Scientist: The target is a bacterial AraC-type DNA-binding protein, possibly a single domain of it. Its site is mostly helical, with a few loop residues, and the binder is a nanobody, numbered sequentially.

Target sequence: MDIEKELQKQLIEERDSSVFRLSYEREIDFYDMISRGDIESLTKLISDSSNSAASRKGVLSDNDLTNSKYHAIIMIALVSRFCIEAGMDVLVSYSLSDIYIRKIDKAKTVAEADAIAASAATDYCFRMHESIKKSVVSRHVVLAIEYIRSHIHENLTVENLAEALSLNSSYLSKLFKQEMGTTVSRYIRDQKISIACNMLRHLDDSSLNIANYLGFSSQSHFIQVFKKETGMTPEEYRRKHYHKSWIGGKEDPKPPIR

Starting nanobody: QVQLVESGGGSVQPGGSLRLSCVVSGYIFGNFLHGWFRQVPGKGLEWVSGINVFSDNKYYADSVKGRFTISQDNAKNTVYLQMNSLKPEDTAMYYCAALGFRADSRYGETYWGKGTQVTVSS

Predicted starting complex, target first:
């Protein structure tokens, strides 16, 4: 029986069964809580789970112990990757997963394998919790960058950014420069110019419309800043770099002449 | 068939100490975490402390950190909460809890004791 036939059979059986697989969103929420070091929320999530016995992972082996080990190993591998993405040292995370997976390999009962897996998840969560305490300073910079990105169309200042984050503006200025190597104002300007360059390459919007979109006080101001930062005017930049997708194709337009 | 039985509650003056015990009997599938919770009449359940059965990592709510110590004796199937420097606001019914986990659902099951009363008053 080939893989396609097996897949169709599996999808039919799951659709017709009263047993539902654990939702993707619930699984992702579980790993995300661990990677955020949120021990309290993780414990509440487990404690508040409905007795939804109908919501479970698939059967990966006819042997109950082997099936439990497979699920436990998969869970630890995903927890390890989520924690790496959240900032855990790669070698620490990889080593920790190896340690727990070897313990699962030696487990003699389903209950033992499941307990080791849950203990590993909690260990990862605790380590992330301690790491996040140490990196609160870095989080303020991350929140600042996210706010700038989502509000780039506005007339952003250090003062209104600091107010939005409930931080002192002098503190934010110092922290941002320390972590990013540039001032908040410079960073905002660089981000706006980067977006302007992208719009000039791919869209037909006028320099006036681009200036208004990016919250510049005037078209003249936008042109001066753009030329200072890129070495050319927005219209020179467009003439040099503009390309537009073909209808139904992926080929960039070629310059017609010279 | 799973039972958690708390003991060690009572009345104490502010600044005093109590040691709570929770004896676990029966089989808890996938047991990985024990905890203490408390409830003041008319208020919701408040998490106090937790301990990882396998790693022995210990966790505390900010309101009790530095004053309370959780520990376990696996040979006796017992979890302890040493409560020092008790305050009137620590007055509550204290519940022992145990979490079991099932990897195939990413969820667990919580088992509760019946509670032991702690009263801190002058």
């Amino acid at each position: 029986m080939d893989i396609e036939k097996e897949l169709q059979k599996q999808l039919i059986e799951e659709r017709d069964s009263s047993v539902f697989r654990l939702s993707y969103e619930r699984e992702i929420d579980f790993y995300d809580m661990i990677s955020r070091g949120d021990i309290e929320s993780l414990t509440k999530l487990i404690s508040d789970s409905s007795n939804s016995a109908a919501s479970r992972k698939g059967v990966l082996s006819d042997n109950d112990l082997t099936n439990s080990k497979y699920h436990a190993i998969i869970m630890i591998a995903l927890v390890s990757r989520f924690c790496i993405e959240a900032g855990m040292d790669v070698l620490v995370s990889y080593s920790l997963s190896d340690i727990y997976i070897r313990k699962i390999d030696k487990a003699k009962t389903v209950a033992e394998a499941d307990a080791i897996a849950a203990s590993a998840a909690t260990d990862y969560c605790f380590r992330m919790h301690e790491s996040i305490k140490k990196s609160v300073v870095s989080r303020h910079v991350v929140l600042a960058i996210e706010y700038i990105r989502s509000h780039i169309h506005e007339n952003l200042t250090v003062e209104n950014l600091a107010e939005a984050l409930s931080l002192n503006s002098s503190y934010l200025s110092k922290l941002f420069k320390q972590e990013m190597g540039t001032t908040v104002s410079r960073y905002i300007r660089d981000q706006k110019i980067s977006i302007a360059c992208n719009m000039l390459r791919h869209l037909d919007d006028s320099s006036l419309n681009i200036a208004n979109y990016l919250g510049f006080s005037s078209q003249s101001h936008f042109i001066q800043v753009f030329k200072k930062e890129t070495g050319m005017t927005p219209e020179e930049y467009r003439r040099k770099h503009y390309h537009k997708s073909w209808i139904g194709g992926k080929e960039d337009p070629k310059p017609p002449i010279r | 068939q799973v039972q958690l039985v708390e003991s060690g509650g009572g009345s104490v003056q502010p600044g005093g100490s109590l040691r709570l015990s929770c004896v676990v009997s029966g089989y808890i599938f996938g047991n990985f975490l024990h905890g203490w919770f408390r409830q003041v009449p008319g208020k919701g359940l408040e998490w106090v402390s937790g301990i990882n059965v396998f790693s022995d990592n210990k966790y505390y709510a900010d309101s009790v950190k530095g004053r309370f110590t959780i520990s376990q004796d696996n040979a006796k199937n017992t979890v302890y909460l040493q409560m020092n420097s008790l305050k009137p606001e620590d007055t509550a019914m204290y519940y022992c809890a145990a979490l079991g986990f099932r990897a195939d659902s990413r969820y667990g099951e919580t088992y509760w004791g019946k509670g032991t009363q702690v009263t801190v008053s002058s």

What kind of evidence do we have?

Colleague: All the structures and binding effects are model predictions, not experimental findings. Each candidate is compared with the parent, the best design so far.

Scientist: How does D104R, in the binder's CDR3, compare with the starting design?

Colleague: It probably underperforms by a wide margin. D104 forms a salt bridge with target R56, hydrogen-bonds backbone to backbone with K57 and rests against H71. Arginine likely turns attraction into repulsion, and the candidate has no reliable docking position.

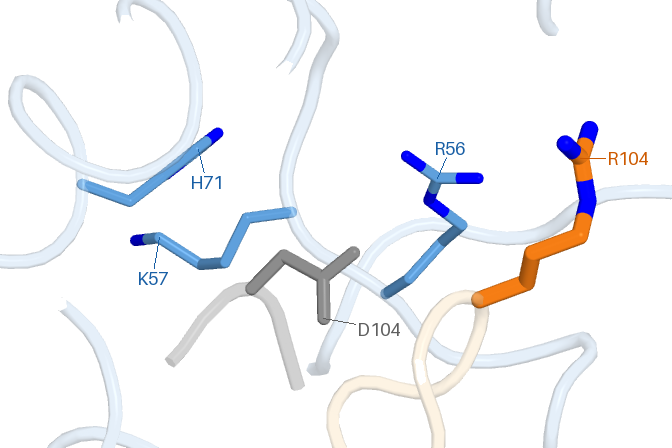
D104R overlaid on the parent's pose near target R56, K57 and H71, with the old side chain gray, the new one orange and target residues blue. Only one of the repeated predictions is pictured each time, with dashes for its possible hydrogen bonds; some don't hold up in repeat predictions, and the text doesn't count them.

Scientist: What does Y27H/A103E do to binding?

Colleague: It greatly weakens predicted binding. In CDR1, Y27 only grazes target A111, while the backbone of A103 in CDR3 hydrogen-bonds to target D114. No dependable pose emerges. Glutamate near D114 could be repelled, but the two substitutions cannot be separated here.

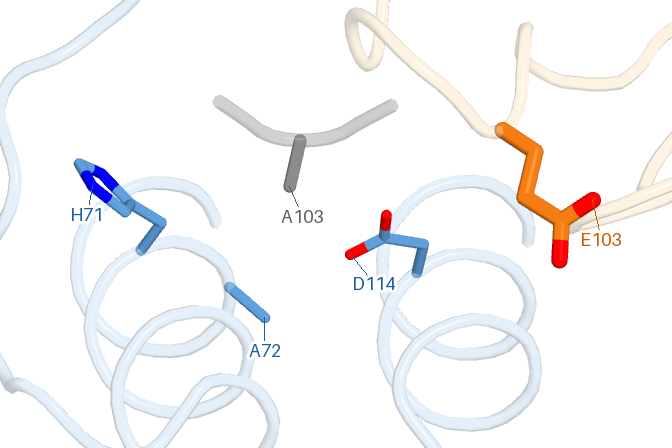
A103E overlaid on the parent's pose near target H71, A72 and D114.

Scientist: Up, down or flat after F32L in CDR1?

Colleague: Far down, by prediction. F32 lies against target I46 and A118, and with leucine the binder's placement becomes uncertain. The smaller side chain may not cover that nonpolar surface as the ring does.

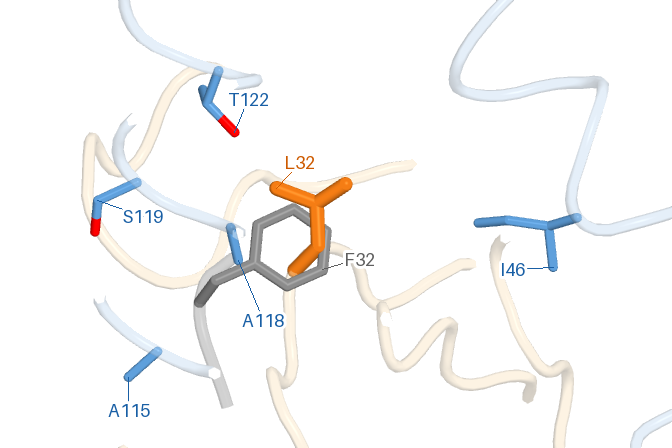
F32L beside target I46, A115, A118, S119 and T122.

Scientist: Does G108P, in CDR3, gain or lose affinity?

Colleague: It is expected to lose a great deal, and no convincing pose remains. G108 just brushes target I46 and S49, so its contacts explain little. Perhaps the loop needs a backbone shape that proline forbids.

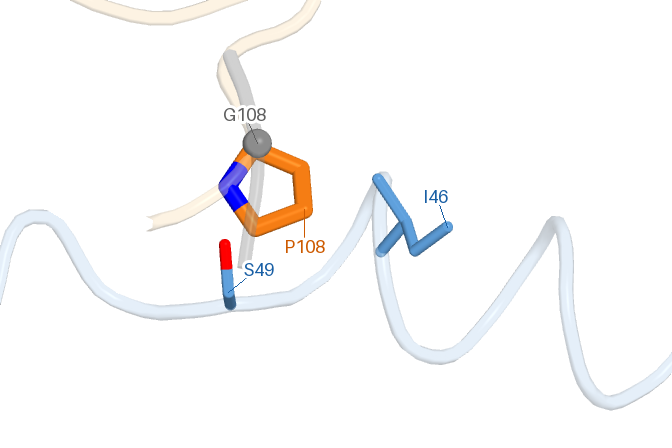
G108P overlaid on the parent's pose near target I46 and S49.

Scientist: True or false: R106L, in CDR3, would impair recognition?

Colleague: False; predicted recognition improves. R106 forms a salt bridge with target E27, hydrogen-bonds to Y31 and touches M75. Leucine gives up the polar bonds but nestles among target L22, E27, F30, Y31, K57 and M75. That broader packing suggests the patch suits a hydrophobic side chain. This candidate becomes the parent.

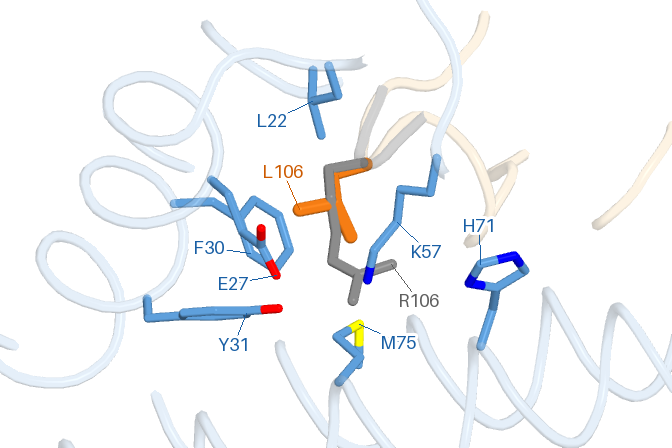
R106L among target L22, E27, F30, Y31, K57, H71 and M75.

Scientist: Is N31D, in CDR1, affinity-enhancing, affinity-reducing or neutral?

Colleague: Roughly neutral in the predictions. N31 hardly reaches target A115, whereas aspartate touches target E112, placing like charges together. Binder F54 gains packing while F29 and F32 lose some, so the effects may cancel. N31 stays.

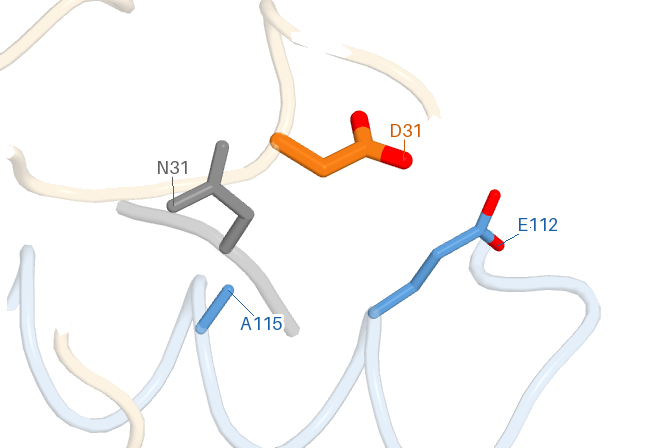
N31D near target E112 and A115, with the parent overlaid on the candidate's pose.

Scientist: How does N52D, in CDR2, measure up against the parent?

Colleague: It probably outperforms it. Both side chains hydrogen-bond to target S119, so the contacts do not clearly explain the gain. A charged aspartate may accept that bond more strongly, and an unfavorable approach of binder R102 to target R56 also disappears. D52 joins L106 in the parent.

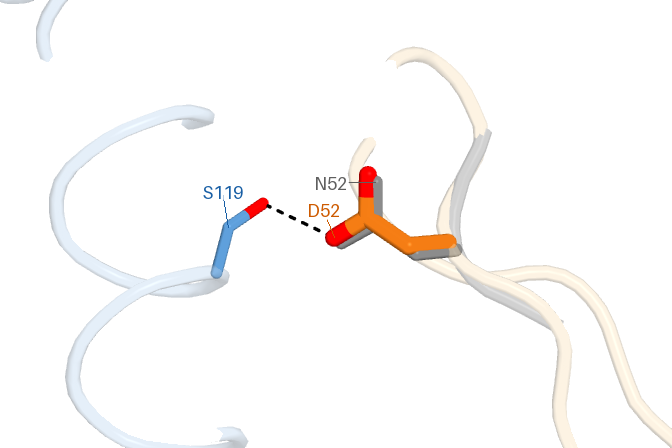
N52D beside target S119.

Scientist: What happens to binding with R102P, in CDR3?

Colleague: Modelled binding weakens sharply. R102 only skims target D114, and proline makes no lasting contact. The whole pose shifts, and binder F29 leaves target V110 and D114. Proline may distort the loop that positions the binder.

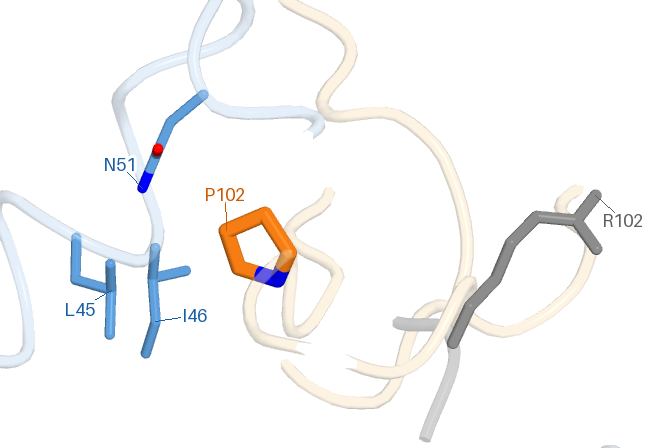
R102P near target L45, I46 and N51, with the parent overlaid on the candidate's pose.

Scientist: Which way does binding go after Y59S, in CDR2?

Colleague: Steeply down, the predictions say. Y59 lies against target T122 and F126, and serine, probably too short to reach, keeps no stable contact. Framework residues F37 and W47 also lose their hold on target T43 and I39, respectively.

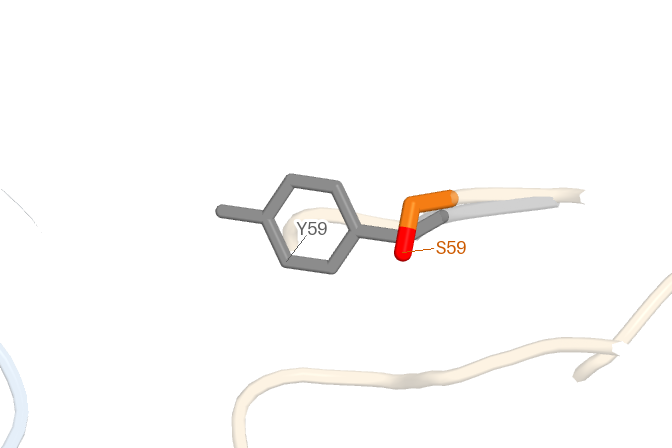
Y59S, with the parent overlaid on the candidate's pose and no target residue close enough to draw.

Scientist: Is affinity gained or lost with Y59F?

Colleague: Neither; predicted affinity is about conserved. Phenylalanine meets target T122 and F126 just as tyrosine does. Taken with the serine result, this suggests that the ring matters and the hydroxyl is dispensable. The parent keeps Y59.

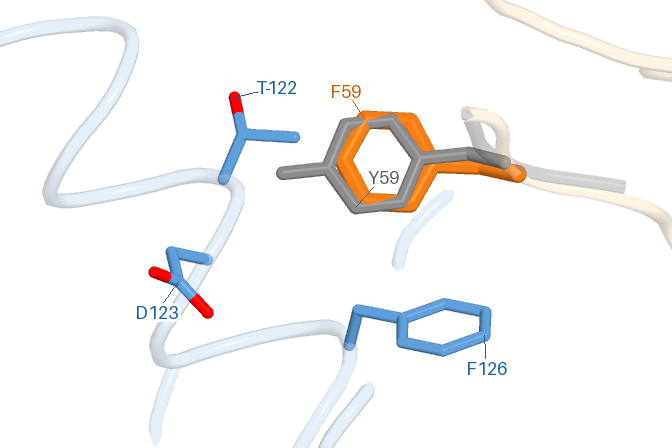
Y59F beside target T122, D123 and F126.

Scientist: Is it true that A103V/Y107S, both in CDR3, would impair recognition?

Colleague: No, recognition is predicted to improve. A103 touches target A72, whereas valine fits against H71, M75 and D114, keeping the backbone hydrogen bond to D114. Y107 contacts target S49 and S52, and serine retains only S52. The backbone of binder S105 also gains a hydrogen bond to target R26. Valine may fill the space better while serine makes room, but neither can be credited alone. Both enter the parent.

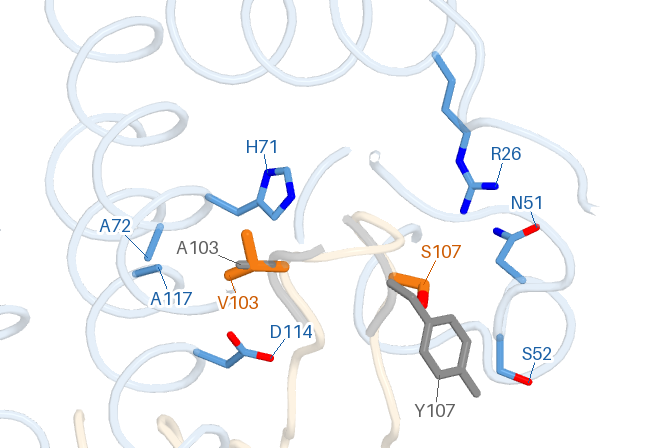
A103V/Y107S among target R26, N51, S52, H71, A72, D114 and A117.

Scientist: How would you classify F32M?

Colleague: As strongly affinity-reducing, by computation. F32 spans target I46, A115 and A118, and methionine keeps the alanines but loses I46. Since leucine also fares badly, hydrophobicity alone seems insufficient, and the broad, rigid ring probably matters.

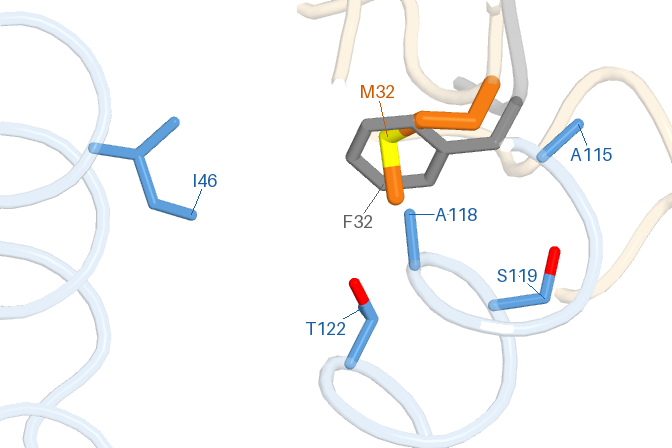
F32M beside target I46, A115, A118, S119 and T122.

Scientist: How does G100S, in CDR3, compare with the parent?

Colleague: It probably matches it. Glycine and serine both make only glancing contact with target I46, so there appears to be room for a small side chain but little for it to do. G100 stays.

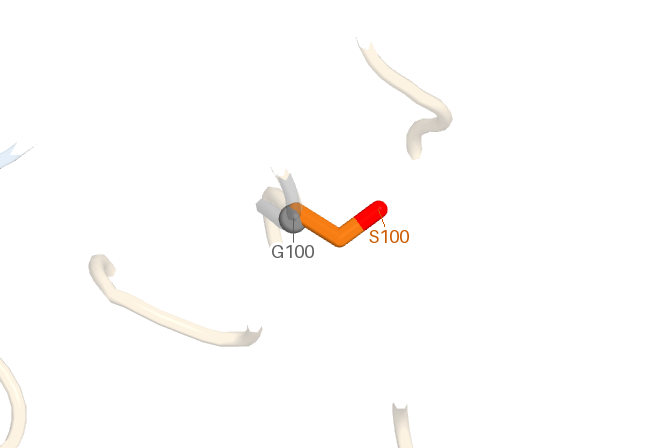
G100S, with no target residue close enough to draw.

Scientist: What does V103E do to binding?

Colleague: It weakens predicted binding severely. Glutamate loses valine's packing against target H71, M75 and D114, along with the backbone hydrogen bond. Binder F32 also leaves target I46, and F101 leaves target F30. A negative charge likely suits neither this partly nonpolar spot nor nearby D114, which agrees with the Y27H/A103E result.

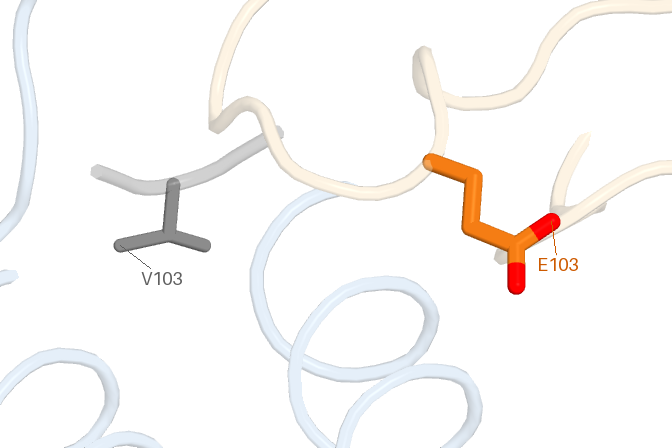
V103E, with the parent overlaid on the candidate's pose and no target residue close enough to draw.

Scientist: Which design is best overall?

Colleague: The one carrying N52D/A103V/Y107S together with R106L. It is predicted to bind far better than the start, and its modelled interface is confident.

Its sequence is: QVQLVESGGGSVQPGGSLRLSCVVSGYIFGNFLHGWFRQVPGKGLEWVSGIDVFSDNKYYADSVKGRFTISQDNAKNTVYLQMNSLKPEDTAMYYCAALGFRVDSLSGETYWGKGTQVTVSS

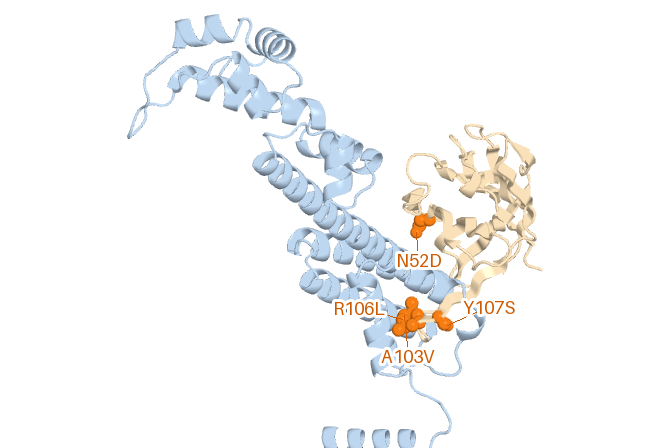
The whole final complex, with the target pale blue, the binder pale orange and side chains that differ from the start as orange spheres.

Scientist: So what does this target want from a binder?

Colleague: The predictions favor hydrophobic packing with a few well-placed polar anchors. They favor phenylalanine at binder position 32, over target I46, A115 and A118, and an aromatic ring at 59, against T122 and F126. In CDR3 they favor leucine at 106, by target L22, F30 and M75, and a small nonpolar residue at 103, with valine supported only alongside serine at 107. Aspartate suits 104, opposite target R56, and 52, beside target S119. Binder F29, W47, L99 and F101 add packing, and D62 and K65 add salt bridges, though none of these is varied here.

The predictions argue against arginine at 104, glutamate at 103, proline at 102 or 108, and the non-aromatic replacements tried at 32 and 59. Aspartate at 31 and serine at 100 appear tolerated but bring no clear benefit.